Designing a nanobody against a bacterial DUF1259 domain-containing protein

A helical arginine stands out in this site on a bacterial DUF1259 domain-containing protein: the starting nanobody meets it with a salt bridge, a hydrogen bond and nonpolar packing.

Target sequence: MFSVPAMGVATAINLQATGATTAVATGDFVLIASEENPVARALRANGIAVTALHSHMLNENPRLLFMHFWGEGDAVKLARGLRAALDQMDIKRT

Starting nanobody: QVQLQESGGGLVQAGGSLRLSCAASGSTLRHDFVGWYRQAPGKQREFVAISILSSTAYAGSVKGRFTISRDNAKNTVYLQMNSLEPEDTAVYYCNVIVGSDVYWGQGTQVTVSA

This is the structural model for those sequences.
């Protein structure tokens, strides 16, 4: 689980099958500022669109960002792209 | 190097249940994408179930009947298959995605008789 436990928010990934080998992936990454660019680059490099970016709260510390994404295609390729994005996050936060 | 071993397949009558297991070595599964796929003779390998973080997704043909789960302490992922139908007959494979690599198991045969 990639989350910020003290704040009760977590990265959410939703996959829905669209065919025998294909799926749609949607959701949001909960990020700190240093993770924003690396995660966005990993998503885009793997054909996953970043559809929105917004803060959790205007004046919180640490500042949390929600990065929304959308991807469609081969389920294994989508999973690889999402894994690459997760790899840009601090795994110890879970 | 990650290695995966499926087990729990076998012959079952329609309406029955099986639980497949996929034990991993060489990596922990806690943060990885894990999935179940199947391939019937003469057909392409198709998606069955995927798990990542707290999220799961299922192929439409198995939704409501199959459940993917994990036991992180045992480094094992499961596929609980209920209300089995003859069209569920296939070799079932688990996979895991570690970094940029996809690792597949050797497969376990599930045969559902009418």
């Amino acid at each position: 689980m990639f989350s910020v436990p003290a704040m009760g928010v977590a990265t959410a990934i939703n996959l829905q099958a669209t065919g025998a080998t294909t799926a749609v992936a949607t959701g949001d990454f909960v990020l700190i500022a240093s993770e924003e660019n690396p995660v966005a680059r990993a998503l885009r490099a793997n054909g996953i669109a970043v559809t929105a970016l917004h803060s959790h709260m205007l004046n919180e510390n640490p500042r949390l960002l929600f990065m929304h994404f959308w991807g469609e295609g081969d389920a294994v390729k989508l999973a690889r792209g999402l894994r690459a994005a997760l790899d840009q996050m601090d795994i110890k936060r879970t | 190097q990650v290695q995966l071993q499926e087990s729990g397949g076998g012959l079952v009558q329609a309406g029955g249940s099986l639980r497949l297991s996929c034990a991993a070595s060489g990596s922990t599964l806690r943060h990885d994408f894990v999935g179940w796929y199947r391939q019937a003779p003469g057909k392409q390998r198709e998606f069955v179930a995927i798990s990542i973080l707290s999220s799961t997704a299922y192929a439409g043909s198995v939704k409501g009947r199959f459940t993917i789960s994990r036991d992180n302490a045992k480094n094992t992922v499961y596929l609980q298959m209920n209300s089995l139908e003859p069209e569920d007959t296939a070799v079932y494979y688990c996979n895991v995605i570690v970094g940029s690599d996809v690792y597949w198991g050797q497969g376990t045969q599930v045969t559902v008789s009418a």

All structures and binding changes here are computed, and none has been measured. Numbering is sequential along each chain, with no antibody scheme, making that arginine Arg83. Each design mutates the incumbent, the best nanobody so far, and mutations are carried forward only where stated.

Is Ser54Pro+Ile97Leu expected to keep, gain or lose binding, given that Ser54 grazes target Met1 and Ile97 rests against target Ala79, Arg80 and Arg83? It likely loses binding. No reliable pose emerges. Proline may strain CDR2, or leucine may fit the helix poorly.

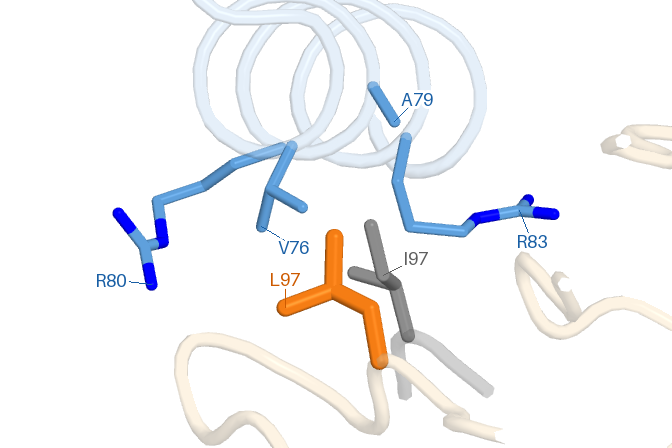
Ile97Leu near target Ala79, Arg80 and Arg83, with the old side chain gray, the new orange and target residues blue. In every panel, a dashed line is a polar contact in that particular model; a bond that most other predictions lack is treated as absent in the text.

Does Ser55Gly, removing a hydrogen bond to the backbone of target Ile13, leave binding intact? Yes, predicted binding is essentially untouched. Gly55 makes no lasting contact, and binder Asp32 loses its salt bridge to target Arg83, so both interactions seem dispensable.

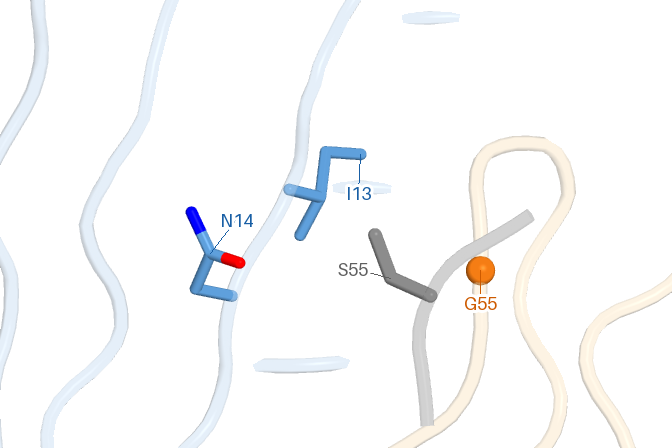
Ser55Gly beside target Ile13 and Asn14.

How does Leu29Ile+Phe33Val+Val98Gly affect affinity, when only Phe33 of the three engages the target, at Ala79, Leu82 and Arg83? No discernible effect is predicted. Val33 retains only Arg83 and the salt bridge goes, but binder Gln44 and Ile52 reach target Ala20 and Leu82 respectively, perhaps compensating.

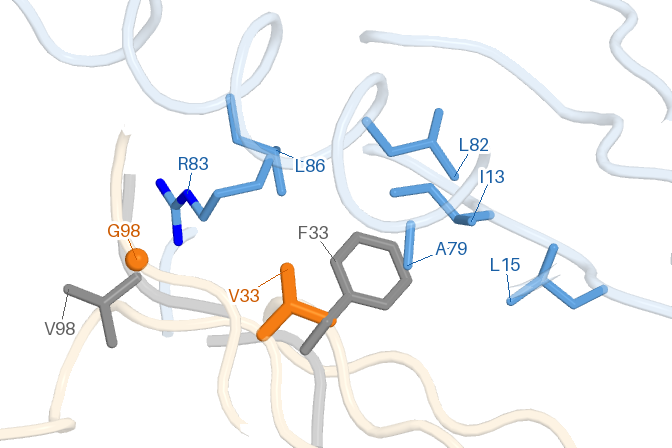
Phe33Val+Val98Gly with target Ala79, Leu82 and Arg83.

Should Phe33Lys+Ile50Leu+Ser55Tyr keep, gain or lose binding, as it alters contacts with the target's helix, Leu15 and Ile13 respectively? A large loss is expected, with no dependable pose. Burying lysine's charge among nonpolar residues is one possible cause.

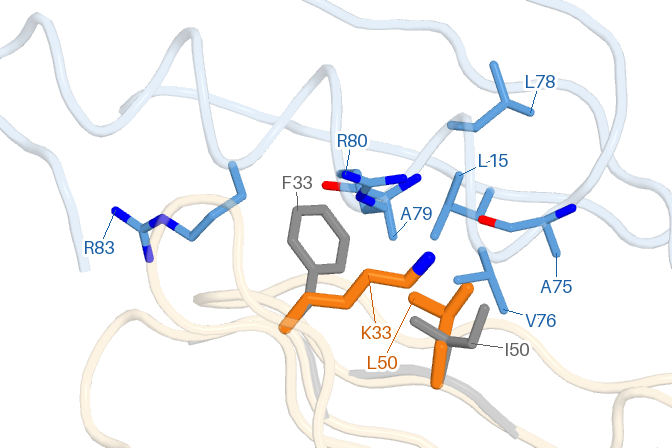
Phe33Lys+Ile50Leu laid onto the incumbent's pose, near target Leu15, Ala79 and Arg83.

Does binding survive Ile52Phe, where isoleucine lies against target Ile13 and Leu86? Yes, modelled binding stays about level. Phenylalanine keeps both partners, suggesting room for a ring. Binder Phe47 picks up target Ala75, while the salt bridge disappears.

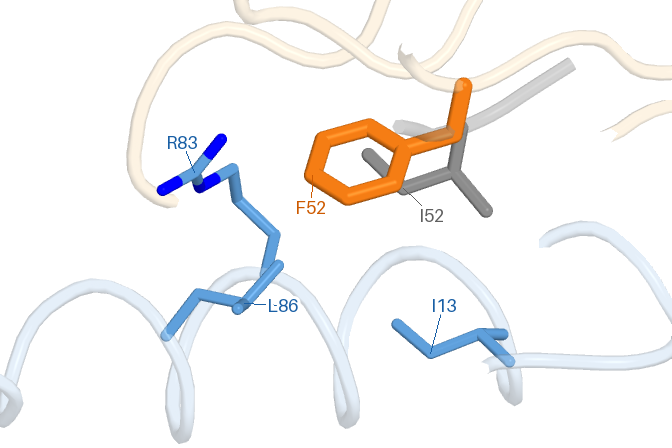
Ile52Phe with target Ile13, Arg83 and Leu86.

What does Ile50Met+Gly99Ser do to affinity, where Ile50 contacts target Leu15 and Gly99 skims target Arg83 and Asp87? Predicted affinity increases, and this design becomes the incumbent. Met50 spans target Leu15 and Ala79, Ser99 stays peripheral, and the salt bridge is lost. Methionine's flexible reach may fill space between strand and helix, though neither mutation is tested alone.

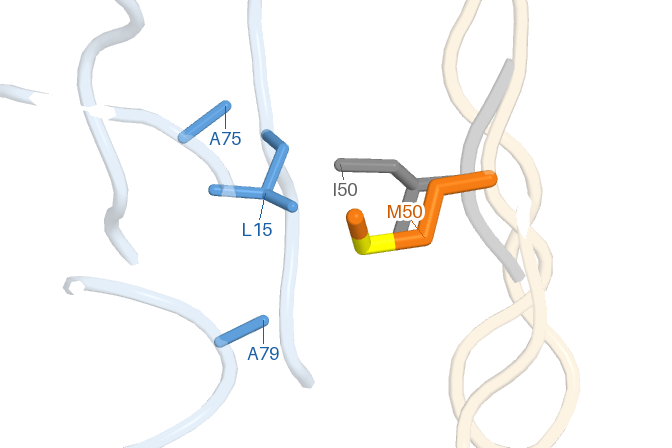
Ile50Met with target Leu15, Ala75 and Ala79.

Ile52 now meets target Ile13 and Leu15, Asn95 brushes target Val76, and Ser100's backbone hydrogen-bonds to target Arg80. Will Ile52Val+Asn95Lys+Ser100Asp keep, gain or lose binding? It likely loses heavily. No convincing pose forms, so the new charges and reduced packing remain only suspects.

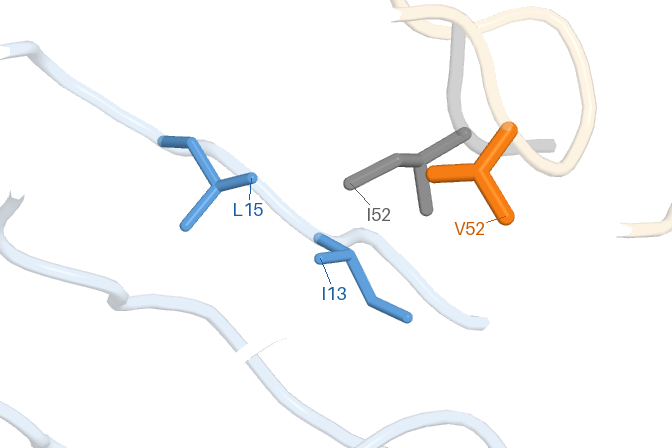
Ile52Val laid onto the incumbent's pose, beside target Ile13 and Leu15.

Does Ser99Lys+Ser100Asn preserve binding, with Ser99 at the fringe of target Arg83 and Asp87 and Ser100 bonded to target Arg80? Yes, predicted binding is much the same. These contacts persist, plausibly because a backbone hydrogen bond needs no particular side chain.

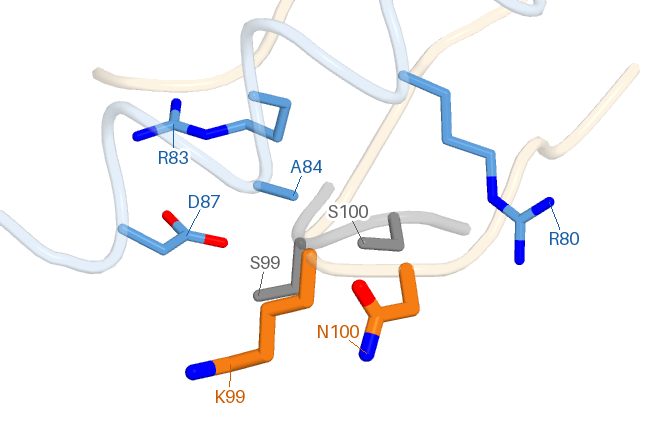
Ser99Lys+Ser100Asn with target Arg80, Arg83 and Asp87.

How does affinity respond to Val98Thr, at a position lacking stable target contact? Computed affinity shows no clear change. Thr98 grazes target Arg83 and the salt bridge returns. Packing gains and losses elsewhere may cancel, as when binder Phe33 trades target Leu86 for Ile13.

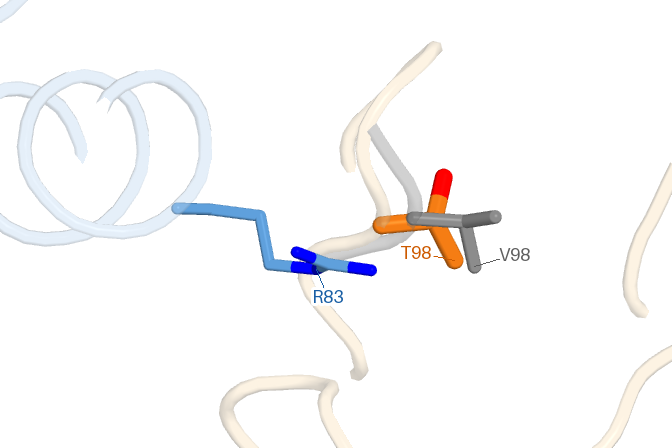
Val98Thr beside target Arg83.

Is Ser100Lys, at the backbone link to target Arg80, expected to keep, gain or lose binding? It likely keeps it. The hydrogen bond survives, again suggesting that the main chain does the work.

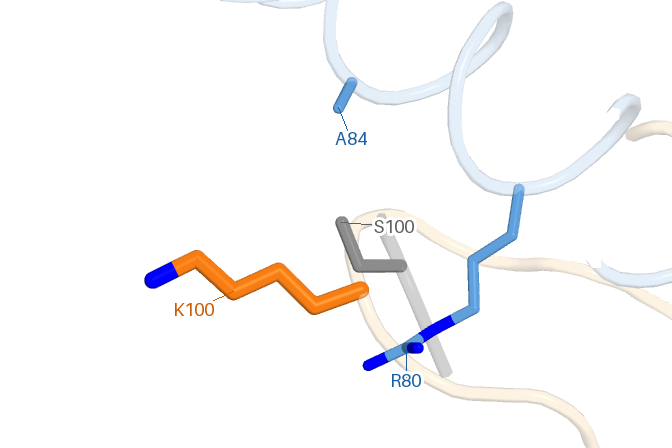
Ser100Lys with target Arg80 and Ala84.

Phe33 covers the target helix, Leu53 contacts target Ile13 and Leu86, and Ser55 bonds to that isoleucine's backbone. Does Phe33Pro+Leu53Arg+Ser55Arg leave binding intact? No, predicted binding is severely impaired, without a trustworthy pose. Losing the ring and bringing charges to a nonpolar patch could both contribute.

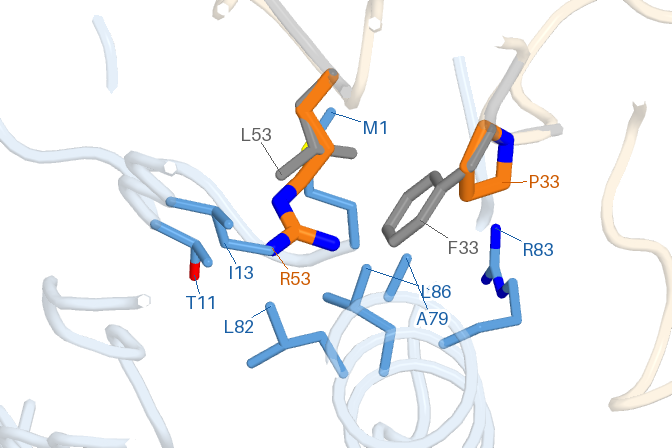
Phe33Pro+Leu53Arg laid onto the incumbent's pose, near target Ile13, Leu82 and Leu86.

What is the effect of Phe33Leu, replacing a ring that touches target Ala79, Leu82, Arg83 and Leu86? Predicted affinity decreases. Leucine retains only Ala79, so lost helix coverage is a plausible cause. Size alone cannot explain it, since the smaller valine is tolerated alongside other mutations.

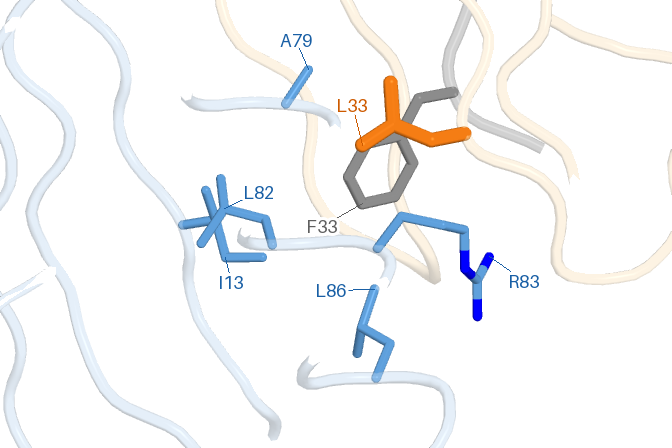
Phe33Leu with target Ala79, Leu82, Arg83 and Leu86.

His31 hydrogen-bonds to target Arg83 and Thr94 and leans on Arg93, Ile97 lies on the target helix, and Val98 has no steady partner. Should His31Tyr+Ile97Val+Val98Thr keep, gain or lose binding? It likely gains, and becomes the incumbent. Tyr31 keeps its backbone bond to Arg83 and meets target Ile91. Val97 releases Arg83, Thr98 brushes it, and the salt bridge returns. Since Val98Thr alone is neutral, the gain probably involves one or both other mutations.

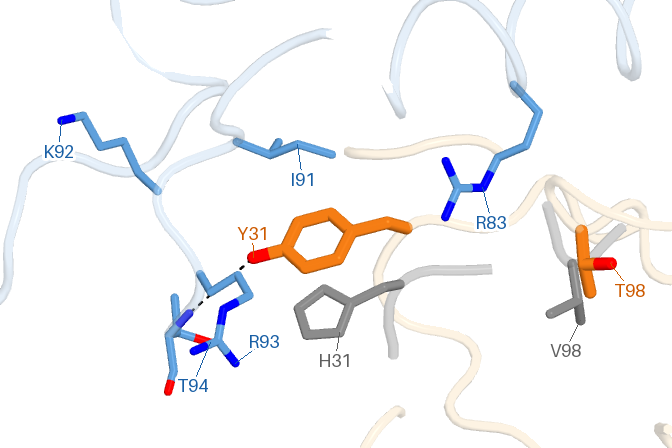
His31Tyr+Val98Thr with target Arg83, Ile91, Arg93 and Thr94.

Does binding withstand Leu53Phe+Ser55Gly+Asp101Leu, where Leu53 skims target Leu86, Ser55 bonds to target Ile13 and Asp101 grazes target Arg80? No, modelled binding falls sharply. Phe53 contacts target Thr11 and Leu86, binder Ile52 loses Leu86, Gly55 lacks the hydrogen bond, and Leu101 has no lasting partner. The ring may displace its neighbor, but no mutation can be singled out.

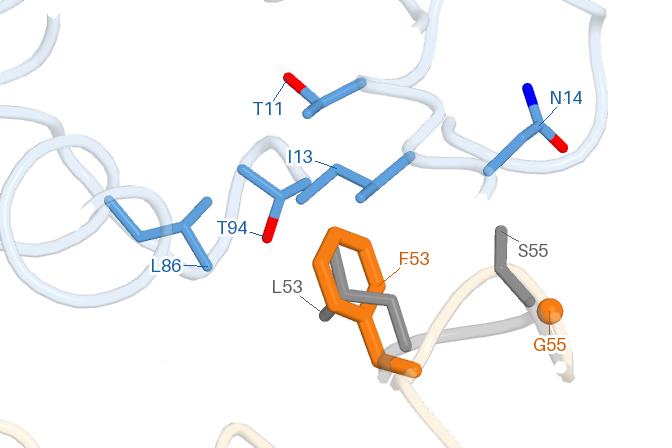
Leu53Phe+Ser55Gly with target Thr11, Ile13 and Leu86.

How does Asp101Gly, removing a side chain in slight contact with target Arg80, affect affinity? Predicted affinity increases, making this the incumbent. Gly101 has no stable target contact, so the contacts do not explain the gain.

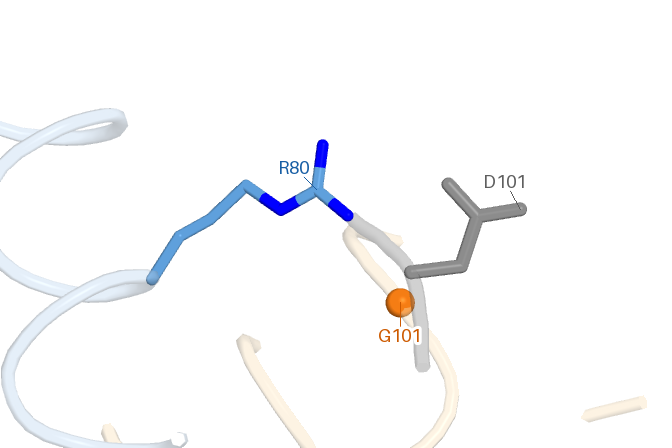
Asp101Gly beside target Arg80.

Will Leu53Gln keep, gain or lose binding, now that leucine rests on target Thr94? It likely loses binding. Glutamine only brushes target Met1 and Phe2, and its polar amide may pack less well at this edge.

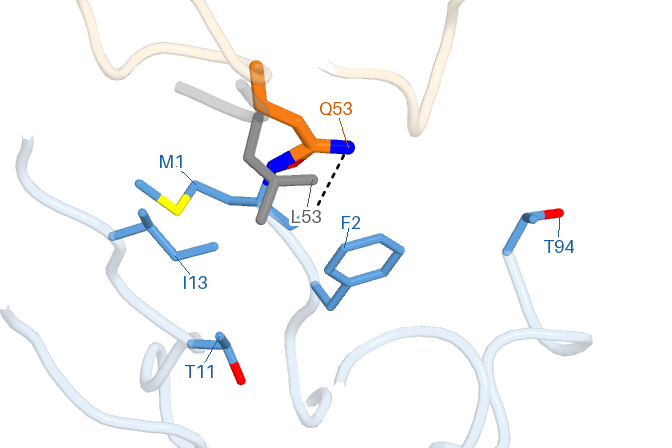
Leu53Gln with target Met1, Phe2 and Thr94.

Phe33 bridges the target's strand and helix, Tyr58 grazes target Ala17, and Val102 contacts target Val76 and Arg80. Does Phe33Gln+Tyr58Ile+Val102Ile leave binding intact? No, predicted binding is greatly impaired, and no reliable pose results. A polar group at the nonpolar center may be responsible, though the other mutations could contribute.

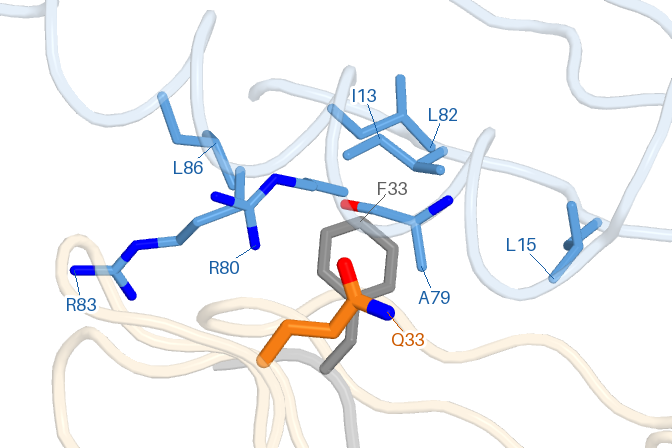
Phe33Gln with target Ile13, Leu15, Ala79, Leu82 and Arg83.

The best design overall carries His31Tyr+Ile50Met+Ile97Val+Val98Thr+Gly99Ser+Asp101Gly. It is predicted to bind far better than the starting nanobody, with a confidently modelled interface.

Final sequence: QVQLQESGGGLVQAGGSLRLSCAASGSTLRYDFVGWYRQAPGKQREFVAMSILSSTAYAGSVKGRFTISRDNAKNTVYLQMNSLEPEDTAVYYCNVVTSSGVYWGQGTQVTVSA

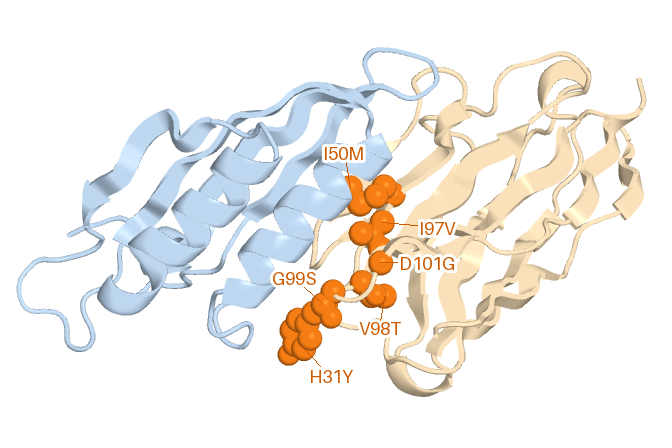
The final complex, with the target pale blue, the binder pale orange and side chains that differ from the start as orange spheres.

The predictions favor nonpolar coverage of the target's strand at Ile13 and Leu15 and its helix from Val76 to Arg83. Binder Phe33 supplies the central ring, flanked by hydrophobic Met50, Ile52 and Leu53, while Tyr37, Val97, Val102 and Trp104 line the helix and Phe47 pairs its backbone with target Ala20. Glycine is favored at binder position 101, whereas Tyr31, Met50 and Val97 have support only in combinations. Position 100 accepts several polar side chains, and the Asp32 salt bridge appears optional. The predictions argue against leucine at 33 and glutamine at 53 and, less certainly because those mutations come in groups, against polar residues or proline at 33 and charge or extra bulk at 53 and 55.